# A nanobody against ATP synthase subunit delta

The target was the delta subunit of ATP synthase from Chloroflexota, or possibly one domain of it. The nanobody's site was a mostly helical surface, with hydrophobic side chains lying among charged and polar ones.

Target sequence: MASSVIKRYGKAILDIAVEKNNKEIWIDNFRNSKDVMSDEDLKSFLISPEVPNSEKYKSINTLFTGFDKLFINFLKVLITKGQVNFYEGIMNEFFDQNQISEGKVSATITSFVDLSKAQEVEIIKKICEVFEVDDVDINKKLDKSILGGYIIKVGDTIIDCSTKNKLNDLQDHLLRSTAL

Starting nanobody: EVQLVESGGGVVQPGGSLRLSCAASGFTFKFFSMYWYRQAAGIERELIASIDSFGDTNYVDSVKGRFTISRDNSENTMYLQMNSLRAEDTGLYYCARSPRPFSFASYRPPLGSLYWGQGTLVTVSS

Backbone model:
Amino acid sequence: MASSVIKRYGKAILDIAVEKNNKEIWIDNFRNSKDVMSDEDLKSFLISPEVPNSEKYKSINTLFTGFDKLFINFLKVLITKGQVNFYEGIMNEFFDQNQISEGKVSATITSFVDLSKAQEVEIIKKICEVFEVDDVDINKKLDKSILGGYIIKVGDTIIDCSTKNKLNDLQDHLLRSTAL
Amino acid sequence: EVQLVESGGGVVQPGGSLRLSCAASGFTFKFFSMYWYRQAAGIERELIASIDSFGDTNYVDSVKGRFTISRDNSENTMYLQMNSLRAEDTGLYYCARSPRPFSFASYRPPLGSLYWGQGTLVTVSS
């Protein structure tokens, strides 16, 4: 439920930023507000049910004077909906979706052994096709605990082709088959 | 832990001036209203002046025009400039912080809800 809400806000913000052609303003406003929005005194105040929303809105207007009006309204919507705690997740989701909209992704490939040149090229091609992007920034890791194969992570998407995962699936299946 | 440390008290003749300071720590100073209270012998603490996070100030009538409250958020310090001091200004002066962020300067919290410093003594005598 929290992840679904965060994704909806992130998508809505990106759609607005694209429509208004002002992604850079949203990026700047997120970067310049993140430290203030993480302050424990401010968060406690903005979450408190004993503080009228009008006072919370005044604090936002004062703290973020000169920020974009739509960004200020976004913060006020979080206050009204009691969702101030989602701010950091929504910011991260916006940045992740913005990277994708520019035809780029970052991928982490965890493998049992070093990938060959041919394997690497094939995996990159598949990532580009699946995510409809032109460029992939690859981070390679070795992890012998997966027992073989590889794991690909792109954003929240995980493709687990490891031998360890296949063995865990079989173990779980066997445990369910022997239950009374 | 909230800490408030007053300084600048002393002995001064009538008509003289003093500047009190309150160094604050343990909280985000710029978000809170700050207060000066004073306590004369045998009397409850009385509000003298307040300053909020919005920059607004409030003064009781007896000090209006003589005392100026200010704050420096970059130094986490509040000040009270006291001019034209009178014998009745003698007392222990306390710095206090509001119970919550973003209170208005005009709000007078219950004394038990405030966070207090230790006080600094001001004596006005010839």

Every structure here was predicted, and every effect on binding was judged from a model's assessment of the interface, with nothing measured. Numbering runs sequentially along each chain rather than by an antibody scheme.

In the starting model, the binder's CDR1 loop lay against target D39, D41, L42 and L63, and CDR2 met K58 and T62. CDR3 covered target L42, F45, S59 and L63 and reached V51, E55 and K58. Each mutant was compared with the parent sequence, meaning the best design up to that point.

## The aromatic contacts of CDR1 and CDR3

The double replacement F31H+F32N gave a much lower predicted affinity. Binder F31 had rested against target D39, L42 and L63, and binder F32 against target D41, but the mutant could not be placed with confidence. More polar side chains probably suited the leucines poorly, although the two replacements could not be judged separately.

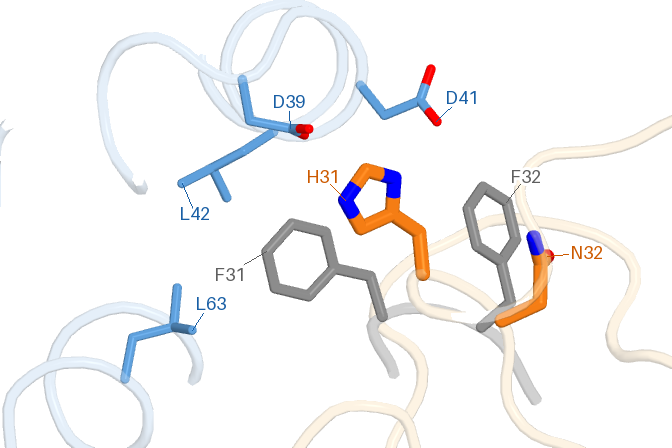
F31H+F32N is shown with old side chains in gray, new ones in orange, and target D39, D41, L42 and L63 in blue. Each close-up shows one of several predicted models, with close polar atoms joined by dashes; some don't hold up in repeat predictions, and the text doesn't count them.

Predicted affinity was also far lower for R100K+F102S. Binder R100 had touched target V51 and formed a salt bridge with E55, while binder F102 lay against target L42, F45, S59 and L63. No reliable binding geometry emerged. Lysine kept the charge whereas serine gave up the whole ring, making position 102 the likelier cause.

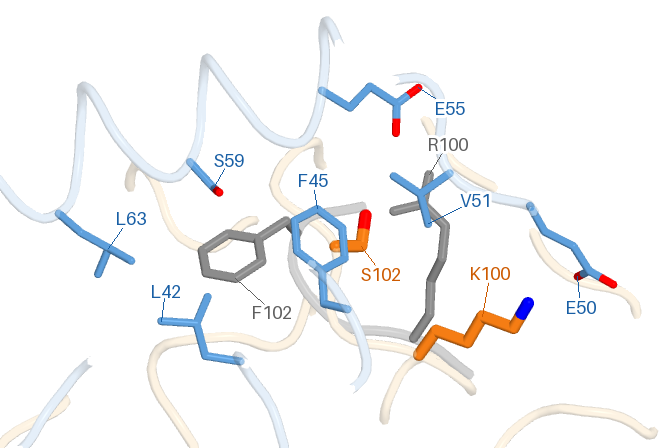
R100K+F102S is overlaid on the parent's pose, with target L42, F45, V51, E55, S59 and L63.

## The aspartate pair and the surface around K58

T28K alone made predicted affinity much lower. Binder T28 had hydrogen-bonded to target D39 and D41, with a backbone hydrogen bond to D41 as well. A lysine might seem a natural partner for aspartates, yet the model found no convincing placement. The site may have needed a short hydrogen-bonding group more than an opposite charge.

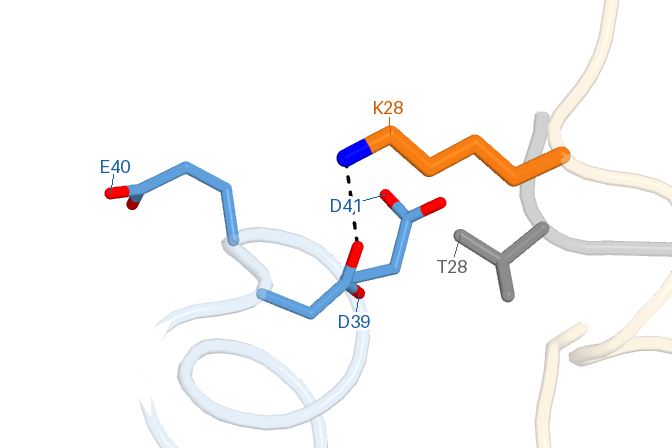
T28K is shown beside target D39, E40 and D41.

With F54Y+F104Q, predicted affinity was higher, and this mutant became the parent sequence. Binder Y54 kept the phenylalanine's contacts with target K58 and T62, and it also reached S59 and hydrogen-bonded to its backbone. Binder F104 had leaned on target K58, whereas Q104 made no consistent contact. Tyrosine's added hydroxyl was a plausible source of the gain, though this pair alone could not establish that.

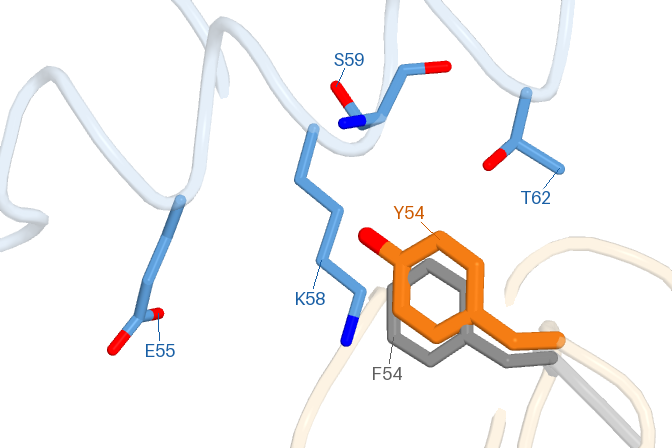
F54Y is shown with target E55, K58, S59 and T62.

T28R left predicted affinity far below that of the new parent sequence. Binder T28 had made a hydrogen bond to target D39 and a backbone one to D41, and the arginine mutant had no dependable pose. As with lysine, a long cationic side chain probably could not reproduce threonine's close fit.

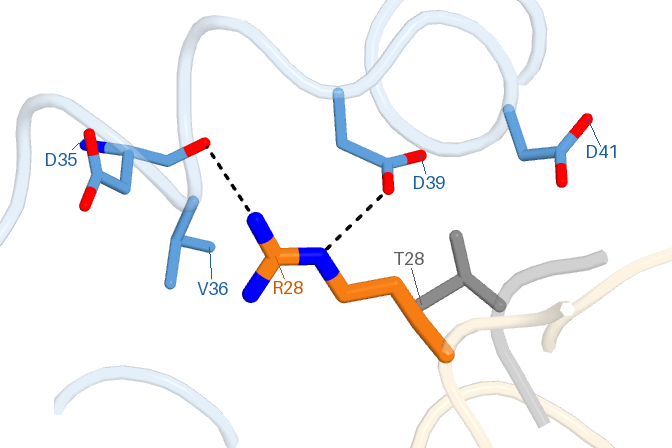
T28R is shown among target D35, V36, D39 and D41.

## The hydrophobic patch and its CDR1 border

For R100S+F102I, predicted affinity was much lower. Serine could not retain binder R100's salt bridge to target E55, and isoleucine offered a smaller, branched shape where binder F102 had met target L42, F45, S59 and L63. Either loss could have mattered, and the modelled complex was too uncertain to interpret.

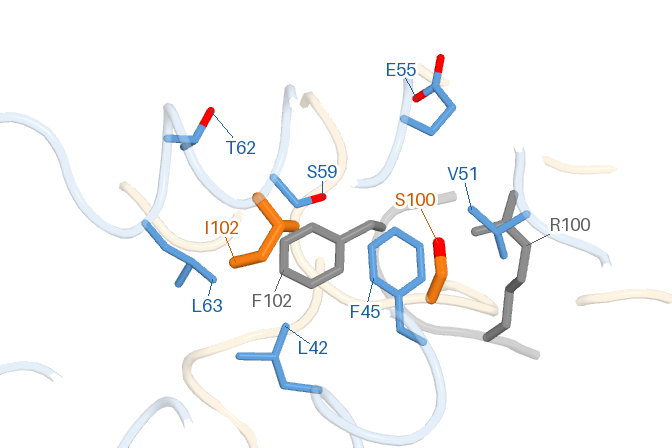
R100S+F102I is shown with target L42, F45, V51, E55, S59 and L63.

T28K, now made in the parent sequence carrying F54Y+F104Q, again gave a far lower predicted affinity. No trustworthy arrangement replaced the threonine's hydrogen bonds to target D39 and D41, so the changes in the other loops had not made lysine acceptable.

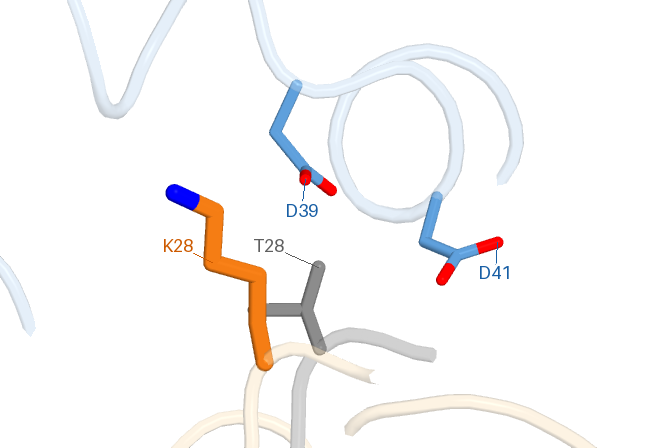
T28K is shown next to target D39 and D41.

K30R raised predicted affinity and was carried forward. Binder K30 had only grazed target V36, and R30 brushed both V36 and L63. Arginine's broader charged group may have fitted this border better, but such faint contacts did not really explain the gain.

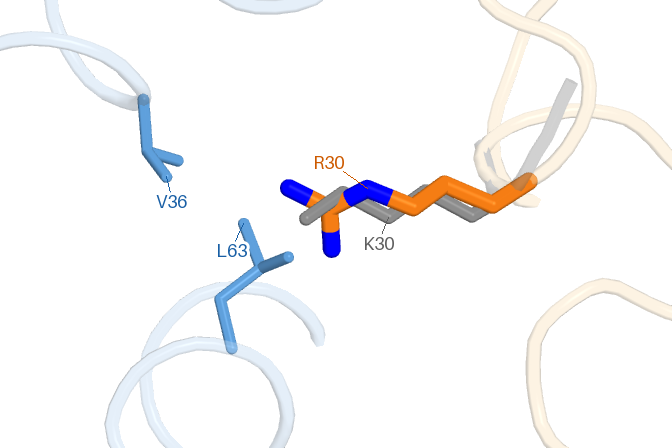
K30R is shown near target V36 and L63.

Predicted affinity fell steeply with F102L. The binder's ring had spanned target L42, F45, S59 and L63, and with leucine the complex could not be modelled confidently. Since leucine is also hydrophobic, this single replacement suggested that the patch needed the ring's size or flat shape.

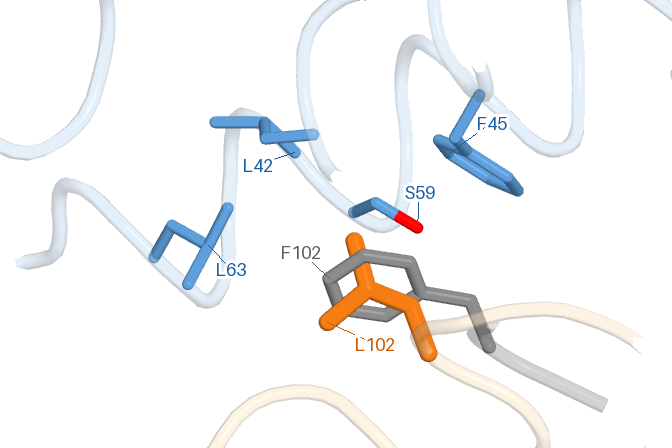
F102L is shown against target L42, F45, S59 and L63.

F102N likewise produced a much lower predicted affinity, with no credible pose. A small polar amide would cover less of target L42, F45 and L63 and be costly to bury there. The result agreed with those of the mutants carrying serine, isoleucine or leucine at this binder position.

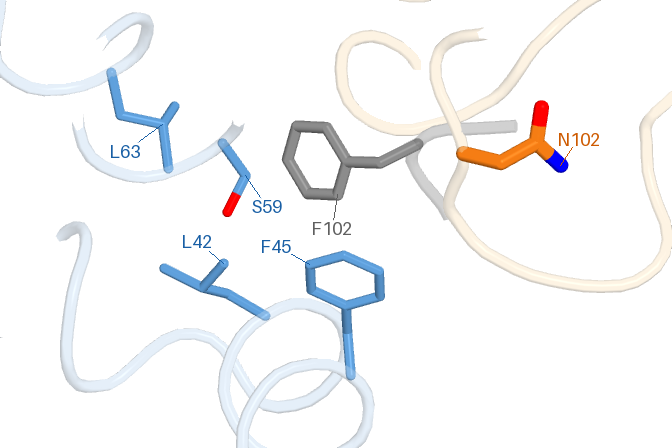
F102N is superimposed on the parent's pose, with target L42, F45, S59 and L63.

The pair R30T+F31S lowered predicted affinity sharply. Binder R30 had made only glancing contact with target V36 and L63, while binder F31 sat against target D39, L42 and L63. The mutant's placement was unresolved. Losing the ring probably contributed, but the arginine was removed at the same time.

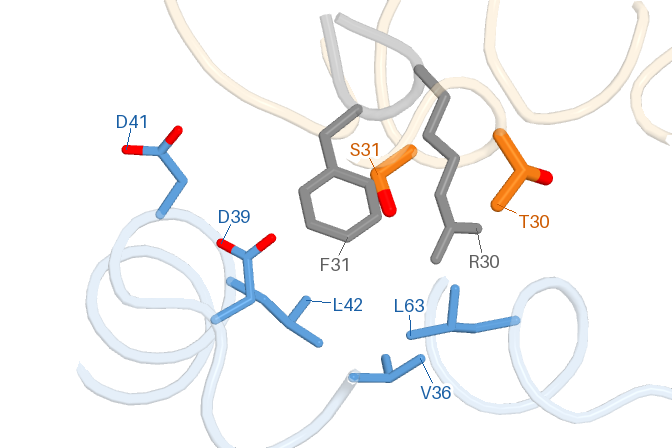
R30T+F31S is shown with target V36, D39, D41, L42 and L63.

## The E55 to L63 helix and the neighbouring aspartates

F32D+Y54F had a far lower predicted affinity than the parent sequence. It put a negative charge where binder F32 had touched target D41, and removed the hydroxyl from binder Y54, which had bonded to the backbone of target S59. With no well-defined complex to inspect, charge repulsion and the lost hydrogen bond both remained possible causes.

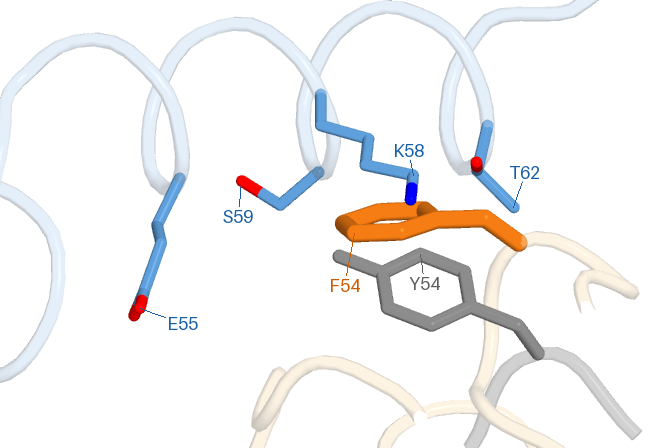
Y54F is shown beside target E55, K58, S59 and T62.

Predicted affinity was higher after Q104F, which joined the parent sequence. Binder Q104 had by then just skimmed target K58, whereas the restored phenylalanine lay against both E55 and K58, probably along the nonpolar stretches of their side chains. This also implied that the earlier gain from F54Y+F104Q had come from the tyrosine.

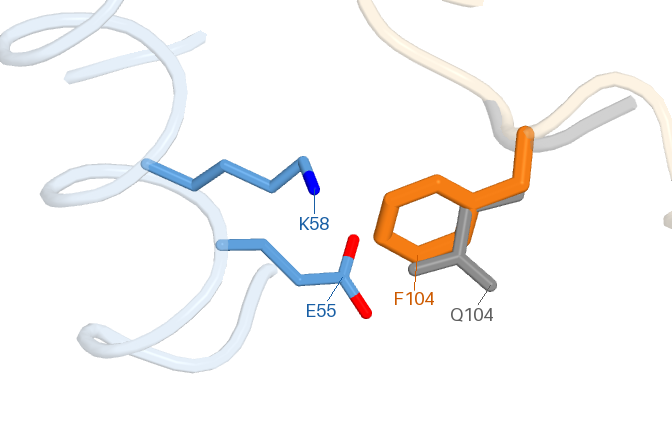
Q104F is shown with target E55 and K58.

T28I+Y54V brought predicted affinity down a long way. Isoleucine lacked the hydroxyl that binder T28 had offered target D39 and D41, and valine lacked the reach of binder Y54 toward target K58, S59 and T62. The model settled on no firm pose, and the loss could not be divided between the replacements.

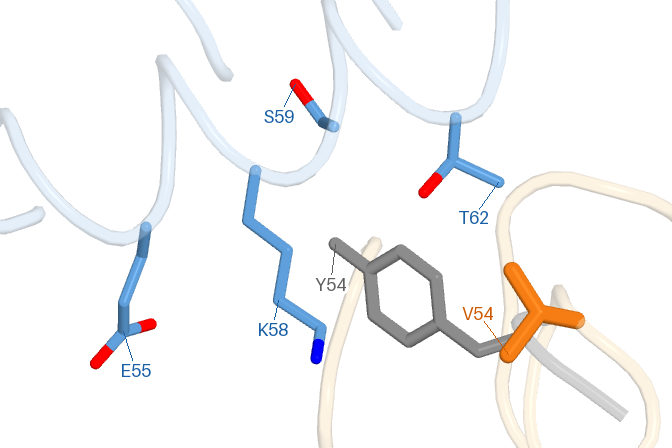
Y54V is laid onto the parent's pose, with target E55, K58, S59 and T62.

F31A gave a lower predicted affinity and was not kept. Binder A31 still touched target L42 but no longer reached D39 or L63. Elsewhere, binder T28 lost its packing against target D39, and its backbone hydrogen bond moved from D41 to D39. Binder Y54 lost its bond to the target S59 backbone. In exchange, binder R30 bonded to the backbone of target L63, and binder R97 formed a salt bridge with target D41. The interface appeared to have shifted around the missing ring without fully compensating for it.

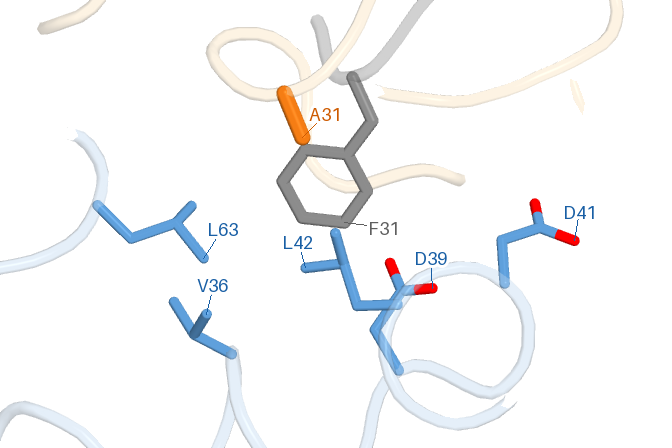
F31A is shown among target V36, D39, D41, L42 and L63.

## The interface as a whole

The best design differed from the start by K30R+F54Y, since binder position 104 had returned to phenylalanine. Its predicted affinity was much higher than the starting nanobody's, and its interface was modelled with moderate confidence.

Best sequence: EVQLVESGGGVVQPGGSLRLSCAASGFTFRFFSMYWYRQAAGIERELIASIDSYGDTNYVDSVKGRFTISRDNSENTMYLQMNSLRAEDTGLYYCARSPRPFSFASYRPPLGSLYWGQGTLVTVSS

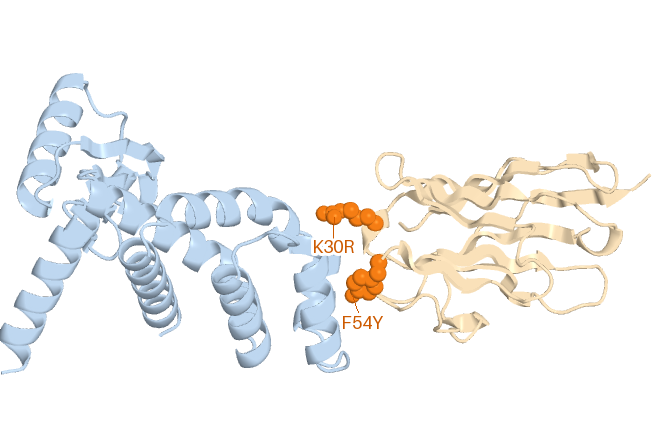
The whole complex is shown with the target in pale blue, the binder in pale orange, and the side chains changed by K30R+F54Y as orange spheres.

The predictions favored a binder with aromatic side chains supported by well-placed hydrogen bonds. The clearest preferences were phenylalanine at binder 102 for target L42, F45 and L63, and threonine at binder 28 for target D39 and D41. Phenylalanine also outperformed alanine at binder 31 and glutamine at 104. Tyrosine at binder 54 supplied both a ring and a bond to the target S59 backbone, while arginine was preferred to lysine at binder 30 for unclear reasons. Binder F32 and R100 seemed worth keeping, although each was only changed alongside another residue.

The predictions argued against long cationic side chains at binder 28, despite the acidic neighbours, and against smaller or polar substitutes for the interface rings. At binder 102, even leucine was not enough.